A glutamate on a helix of VapC45, a putative ribonuclease from Mycobacterium tuberculosis, marks the site where the starting antibody Fv sits, with heavy-chain histidine, tryptophan and tyrosine side chains gathered around it. All structures here are modeled, and every statement about binding is a prediction drawn from them, not a measurement.

Target: MQPDRNLLADLDHIFVDRSLGAVQVPQLLRDAGFRLTTMREHYGETQAQSVSDHKWIAMTAECGWIGFHKDANIRRNAVERRTVLDTGARLFCVPRADILAEQVAARYIASLAAIARAARFPGPFIYTVHPSKIVRVL

Starting design: VH: QVQLVQSGAEVKKPGASVKVSCKASGYTFTSYRLHWVRQAPGQGLEWMGWILPSNGNTNYAQKVQGRVTMTADTSTSTAYMDLRSLRSDDTAVYYCARWNPKEEKYVWGQGTTVTVSS VL: DIVMTQTPLSLSVTPGQPASISCKSSQSVLLSFLNDFGYWYLQKPGQPPQLLIYEVSKRASGVPDRFSGSGSGTDFTLKISRVEAEDVGIYYCMQRFSPPLTFGQGTKVEIK

Numbering is sequential along each chain. Binder residues are labeled heavy or light, and the glutamate is target Glu62. Each variant is compared with the parent, the best design up to that point.

## Variant 1

Leucines in place of light Ser98 and Pro99 are predicted to be harmful. In the parent, the serine hydrogen-bonds to the backbone of target Asp86 and the proline rests against target Thr87. The variant cannot be placed reliably, so its contacts offer no explanation, and the starting design stays.

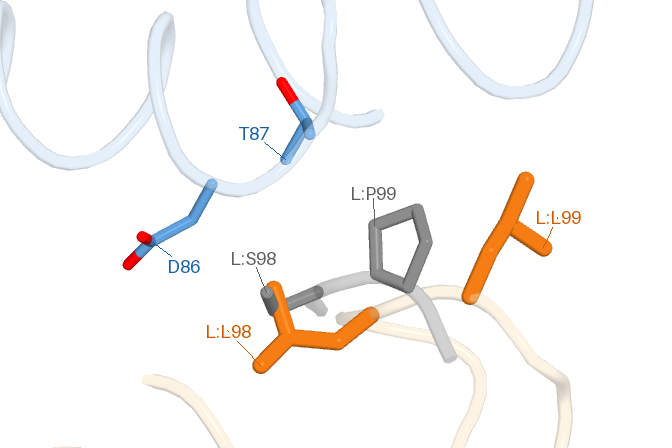
Leucines (orange) in place of light Ser98 and Pro99 (gray), with target Asp86 and Thr87 (blue). These views use one predicted model apiece and draw its polar contacts as dashes; a bond that most other predictions lack is treated as absent in the text.

## Variant 2

Arginine in place of heavy Asn57, with proline in place of light Ser98, is predicted to be helpful. The asparagine hydrogen-bonds to the backbone of target Arg120. The longer, charged arginine forms a salt bridge with target Asp12 and bonds to the target Ala119 backbone, despite positive charges nearby. The proline gives up serine's hydrogen bond to target Asp86. Both edits carry forward.

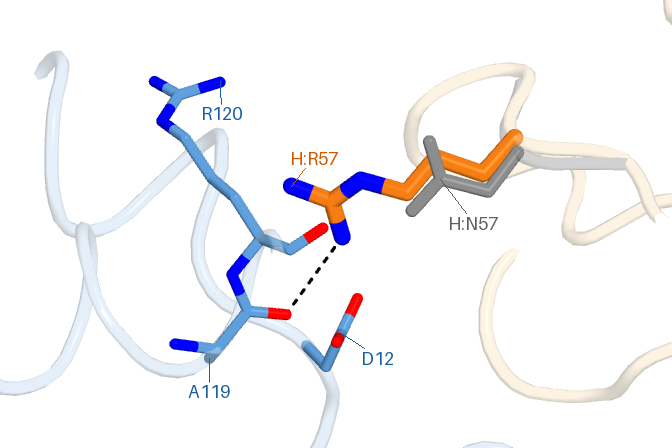
Arginine in place of heavy Asn57, overlaid, with target Asp12, Ala119 and Arg120.

## Variant 3

Leucine in place of heavy Ser31 is predicted to be helpful and joins the parent. The backbone hydrogen bond to target Trp65 persists, and the side chain now lies against target His13 and Trp65. Covering these rings with a nonpolar group probably explains the gain.

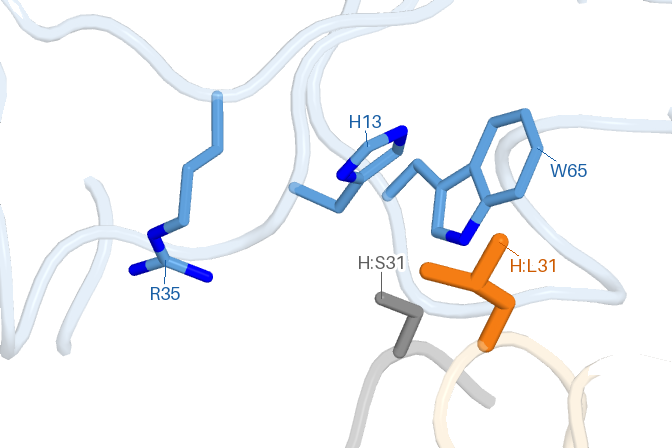
Leucine in place of heavy Ser31, with target His13, Arg35 and Trp65.

## Variant 4

This variant puts proline in place of light Phe33, asparagine in place of light Lys58 and leucine in place of light Pro99. The set is predicted to be harmful. A like-charge approach to target Lys55 disappears, but so do the phenylalanine's contacts with target His54 and Val79 and the original proline's with target Thr87.

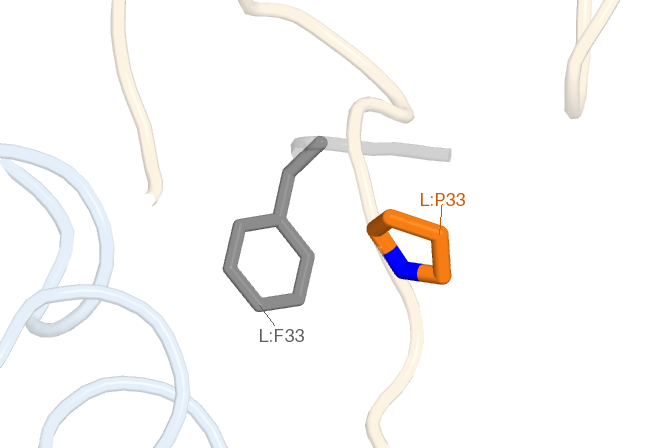
Proline in place of light Phe33, overlaid, with no target residue near enough to draw.

## Variant 5

Tyrosine in place of heavy Arg57, histidine in place of light Leu34 and lysine in place of light Pro98 are together predicted to be very harmful. In the parent, the arginine grazes target Ala119 and Arg120, while both light residues lie by target Asp86. No dependable complex emerges to show which edit matters.

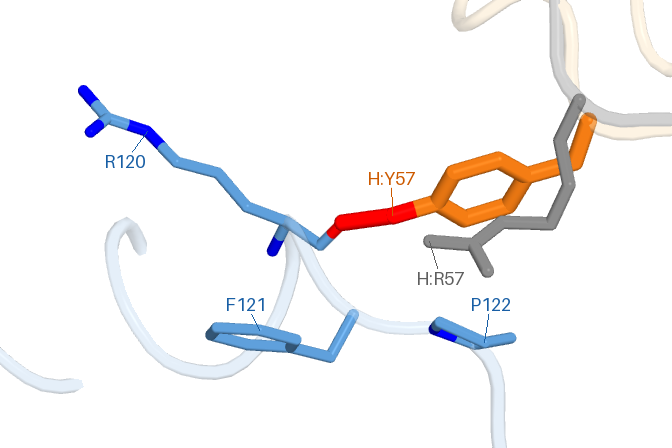
Tyrosine in place of heavy Arg57, overlaid, with target Arg120, Phe121 and Pro122.

## Variant 6

With serine in place of heavy Leu31, proline in place of light Phe33 and asparagine in place of light Pro98, the predicted effect is very harmful. The edits remove nonpolar side chains lying on target Trp65 and His54, although the new arrangement is too uncertain to interpret.

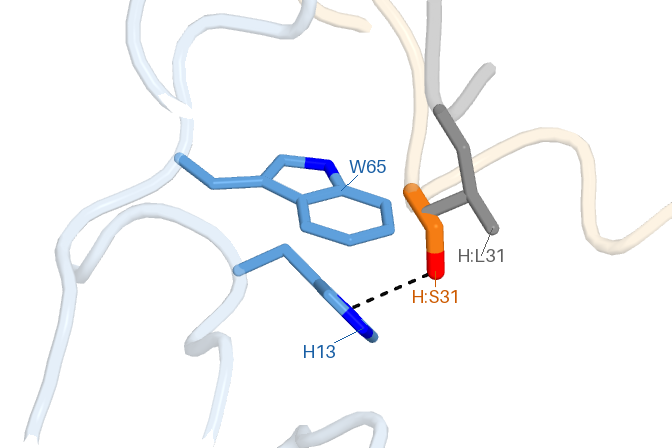
Serine in place of heavy Leu31, with target His13 and Trp65.

## Variant 7

Aspartate in place of heavy Leu31 is predicted to be harmful. It keeps the leucine's contacts and adds a hydrogen bond to target His13 and a salt bridge to target Arg35, while light Pro99 leaves target Thr87. Stripping water from a carboxylate beside the rings may cost more than the new bonds repay.

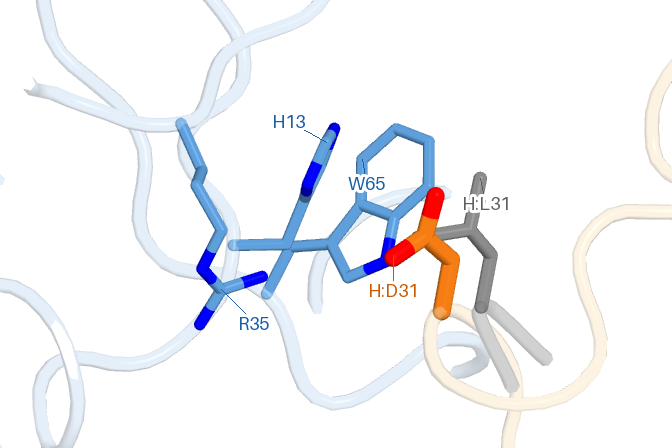
Aspartate in place of heavy Leu31, with target His13, Arg35 and Trp65.

## Variant 8

Asparagine in place of heavy Arg33, arginine in place of heavy Trp99 and tyrosine in place of light Phe33 are predicted to be severely harmful. The parent's arginine bonds to the backbone of target Ala61, and its tryptophan covers target Glu62. Disturbing this central patch is a plausible cause, but the variant's placement is unreliable.

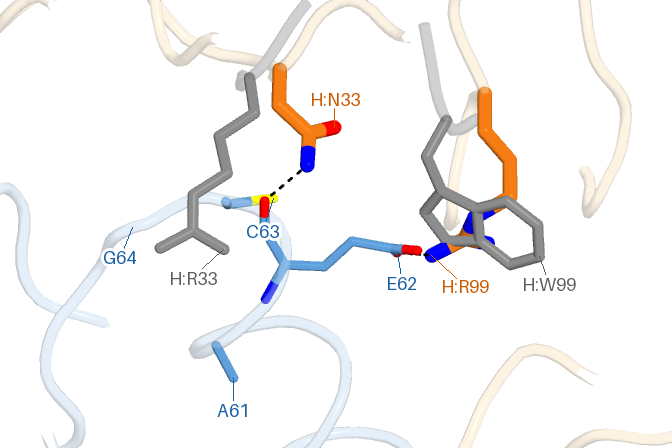
Asparagine and arginine in place of heavy Arg33 and Trp99, with target Ala61 through Gly64.

## Variant 9

Combining tyrosine in place of heavy Leu31, asparagine in place of heavy Leu52 and glycine in place of light Leu34 is predicted to be harmful. Tyrosine preserves the contacts with target His13 and Trp65, and asparagine bonds to target Asp12. Glycine forfeits the contact with target Asp86, and heavy Tyr32 parts from target Trp65. Lost packing may outweigh the polar gains.

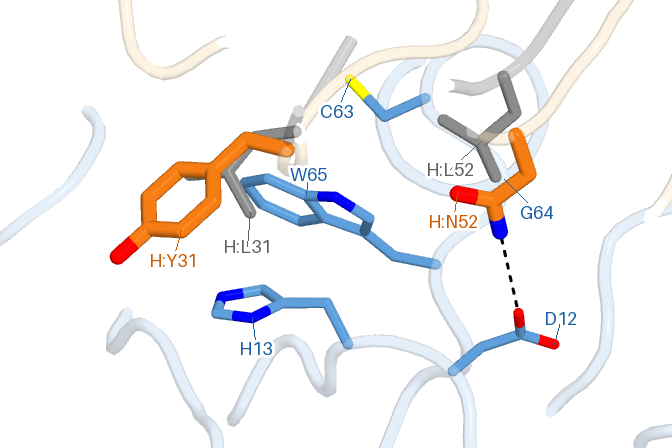
Tyrosine and asparagine in place of heavy Leu31 and Leu52, with target Asp12, His13 and Trp65.

## Variant 10

Asparagine in place of heavy Arg57 is predicted to be harmful. The arginine only brushes target Ala119 and Arg120 in this parent, but the asparagine holds no lasting contact. This reversal isolates an edit from variant 2 and suggests that arginine's reach or charge is useful.

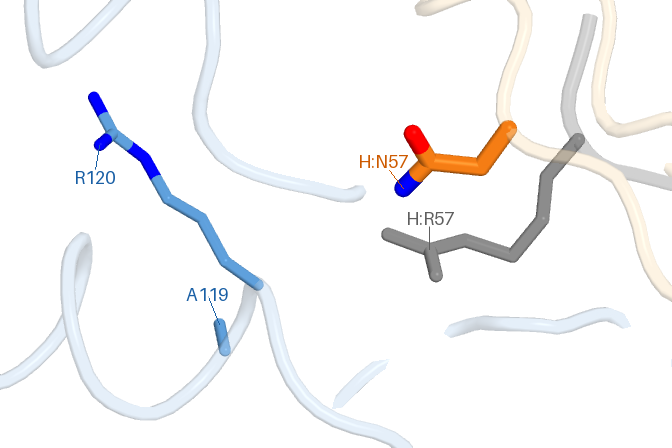
Asparagine in place of heavy Arg57, with target Ala119 and Arg120.

## Variant 11

For serine in place of heavy Leu31 and glycine in place of light Phe37, the predicted effect is harmful. Serine retains only the backbone bond to target Trp65, and glycine loses the ring's contact with target Ala58. Light Asp36 also stops bonding to target His54. The smaller residues probably leave too much surface uncovered.

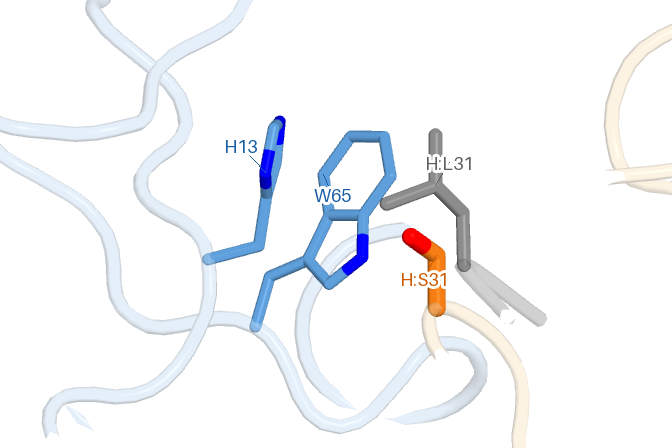
Serine in place of heavy Leu31, beside target His13 and Trp65.

## Variant 12

Serine in place of heavy Leu31, leucine in place of light Val29 and proline in place of light Phe33 are predicted to be very harmful. The valine has no consistent target contact, and the other edits repeat the removal of packing side chains in variant 6. Again, no trustworthy complex results.

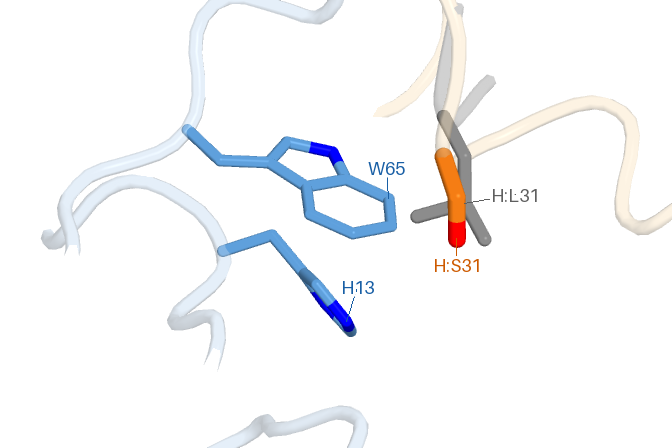
Target His13 and Trp65, with serine in place of heavy Leu31.

## Variant 13

Asparagine in place of heavy Leu52 and leucine in place of light Gly38 are predicted to be helpful, and both are kept. Heavy Leu52 only skims target Cys63 and Gly64, whereas the asparagine's amide hydrogen-bonds to target Asp12. Heavy Arg57 also gains a salt bridge to target Asp10. Light position 38 makes no stable target contact either way but could act indirectly, so the credit cannot be divided.

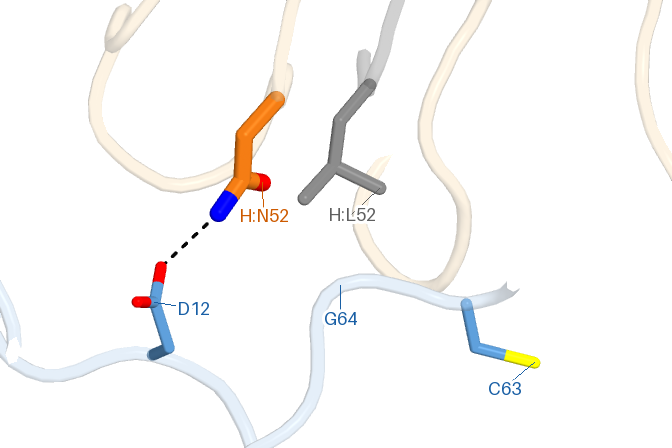
Asparagine in place of heavy Leu52, with target Asp12, Cys63 and Gly64.

## Variant 14

Pairing aspartate in place of heavy Arg33 with leucine in place of light Pro98 is predicted to be very harmful. The arginine bonds to the target Ala61 backbone and lies along target Cys63 and Gly64, while the proline hardly meets target Asp86. A short acid probably cannot substitute for arginine, though the variant's geometry remains unresolved.

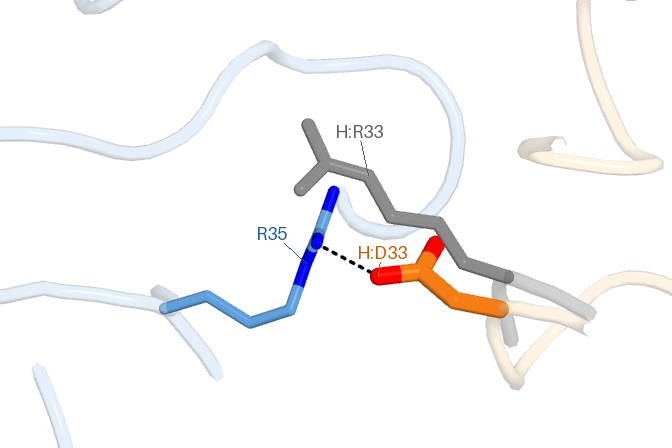
Aspartate in place of heavy Arg33, overlaid, with target Arg35.

## Variant 15

Proline in place of heavy Trp99 is predicted to be harmless, with no clear gain, so the parent stays. Proline still sits against target Glu62. Heavy His35 loses its hydrogen bond to that glutamate, while heavy Tyr106 gains packing on it. The large indole appears dispensable.

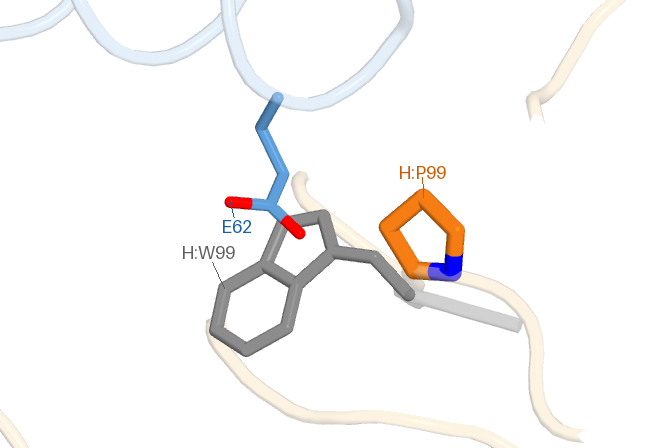
Proline in place of heavy Trp99, with target Glu62.

## Variant 16

Histidine in place of heavy Tyr32, proline in place of heavy Trp99 and leucine in place of heavy Glu104 are predicted to be helpful, and all are kept. Heavy Glu104 has no settled contact, whereas leucine covers target Ala58, Met59 and Glu62. Proline stays against target Glu62, histidine meets target Cys63 and Trp65 more lightly than tyrosine, and heavy Asn52 loses its bond to target Asp12. A nonpolar group plausibly suits this helix face better than another acid, but no variant isolates the leucine.

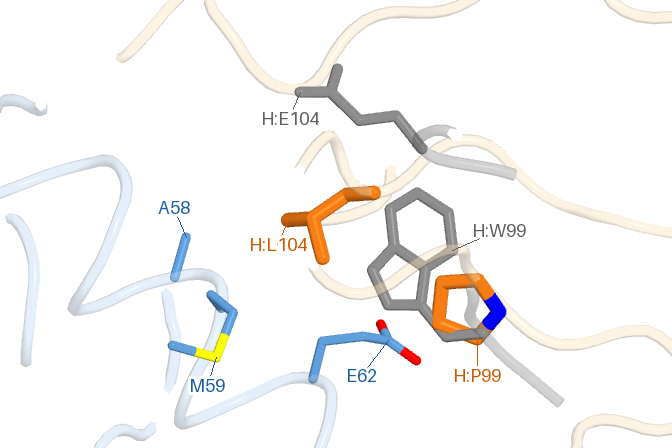
Leucine and proline in place of heavy Glu104 and Trp99, with target Ala58, Met59 and Glu62.

## What the predictions favor

Variant 16 is the best design overall, with a confidently modeled interface and far better predicted binding than the start.

Final design: VH: QVQLVQSGAEVKKPGASVKVSCKASGYTFTLHRLHWVRQAPGQGLEWMGWINPSNGRTNYAQKVQGRVTMTADTSTSTAYMDLRSLRSDDTAVYYCARPNPKELKYVWGQGTTVTVSS VL: DIVMTQTPLSLSVTPGQPASISCKSSQSVLLSFLNDFLYWYLQKPGQPPQLLIYEVSKRASGVPDRFSGSGSGTDFTLKISRVEAEDVGIYYCMQRFPPPLTFGQGTKVEIK

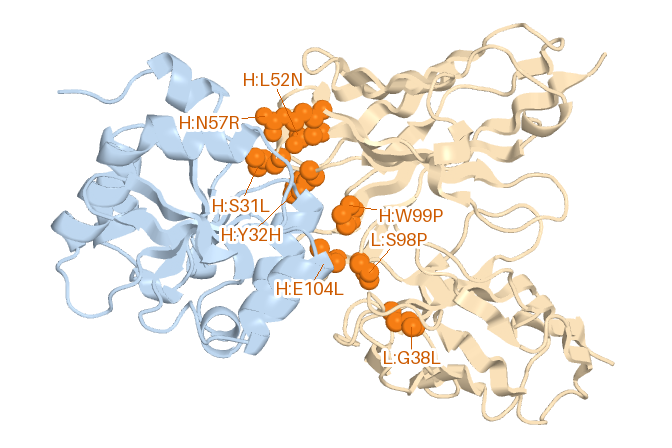
The final complex, with the target pale blue, the binder pale orange and side chains differing from the start as orange spheres.

The predictions favor surrounding target Glu62 with hydrogen-bond donors (heavy His35 and Tyr106), a positive charge (light Arg96) and nonpolar packing (heavy Pro99 and Leu104, light Phe97). Along the same helix, light Phe37 covers target Ala58, and the acids light Asp36 and Glu55 meet target His54 and Lys55.

Single edits give the clearest support to a nonpolar leucine at heavy 31, against target His13 and Trp65, and a long, positive arginine at heavy 57, near target Asp12. The predictions disfavor serine or aspartate at heavy 31, even when polar bonds are added. Replacing heavy Arg33 or light Phe33, Leu34, Phe37 or Pro99 is also disfavored, although that evidence comes only from combined edits.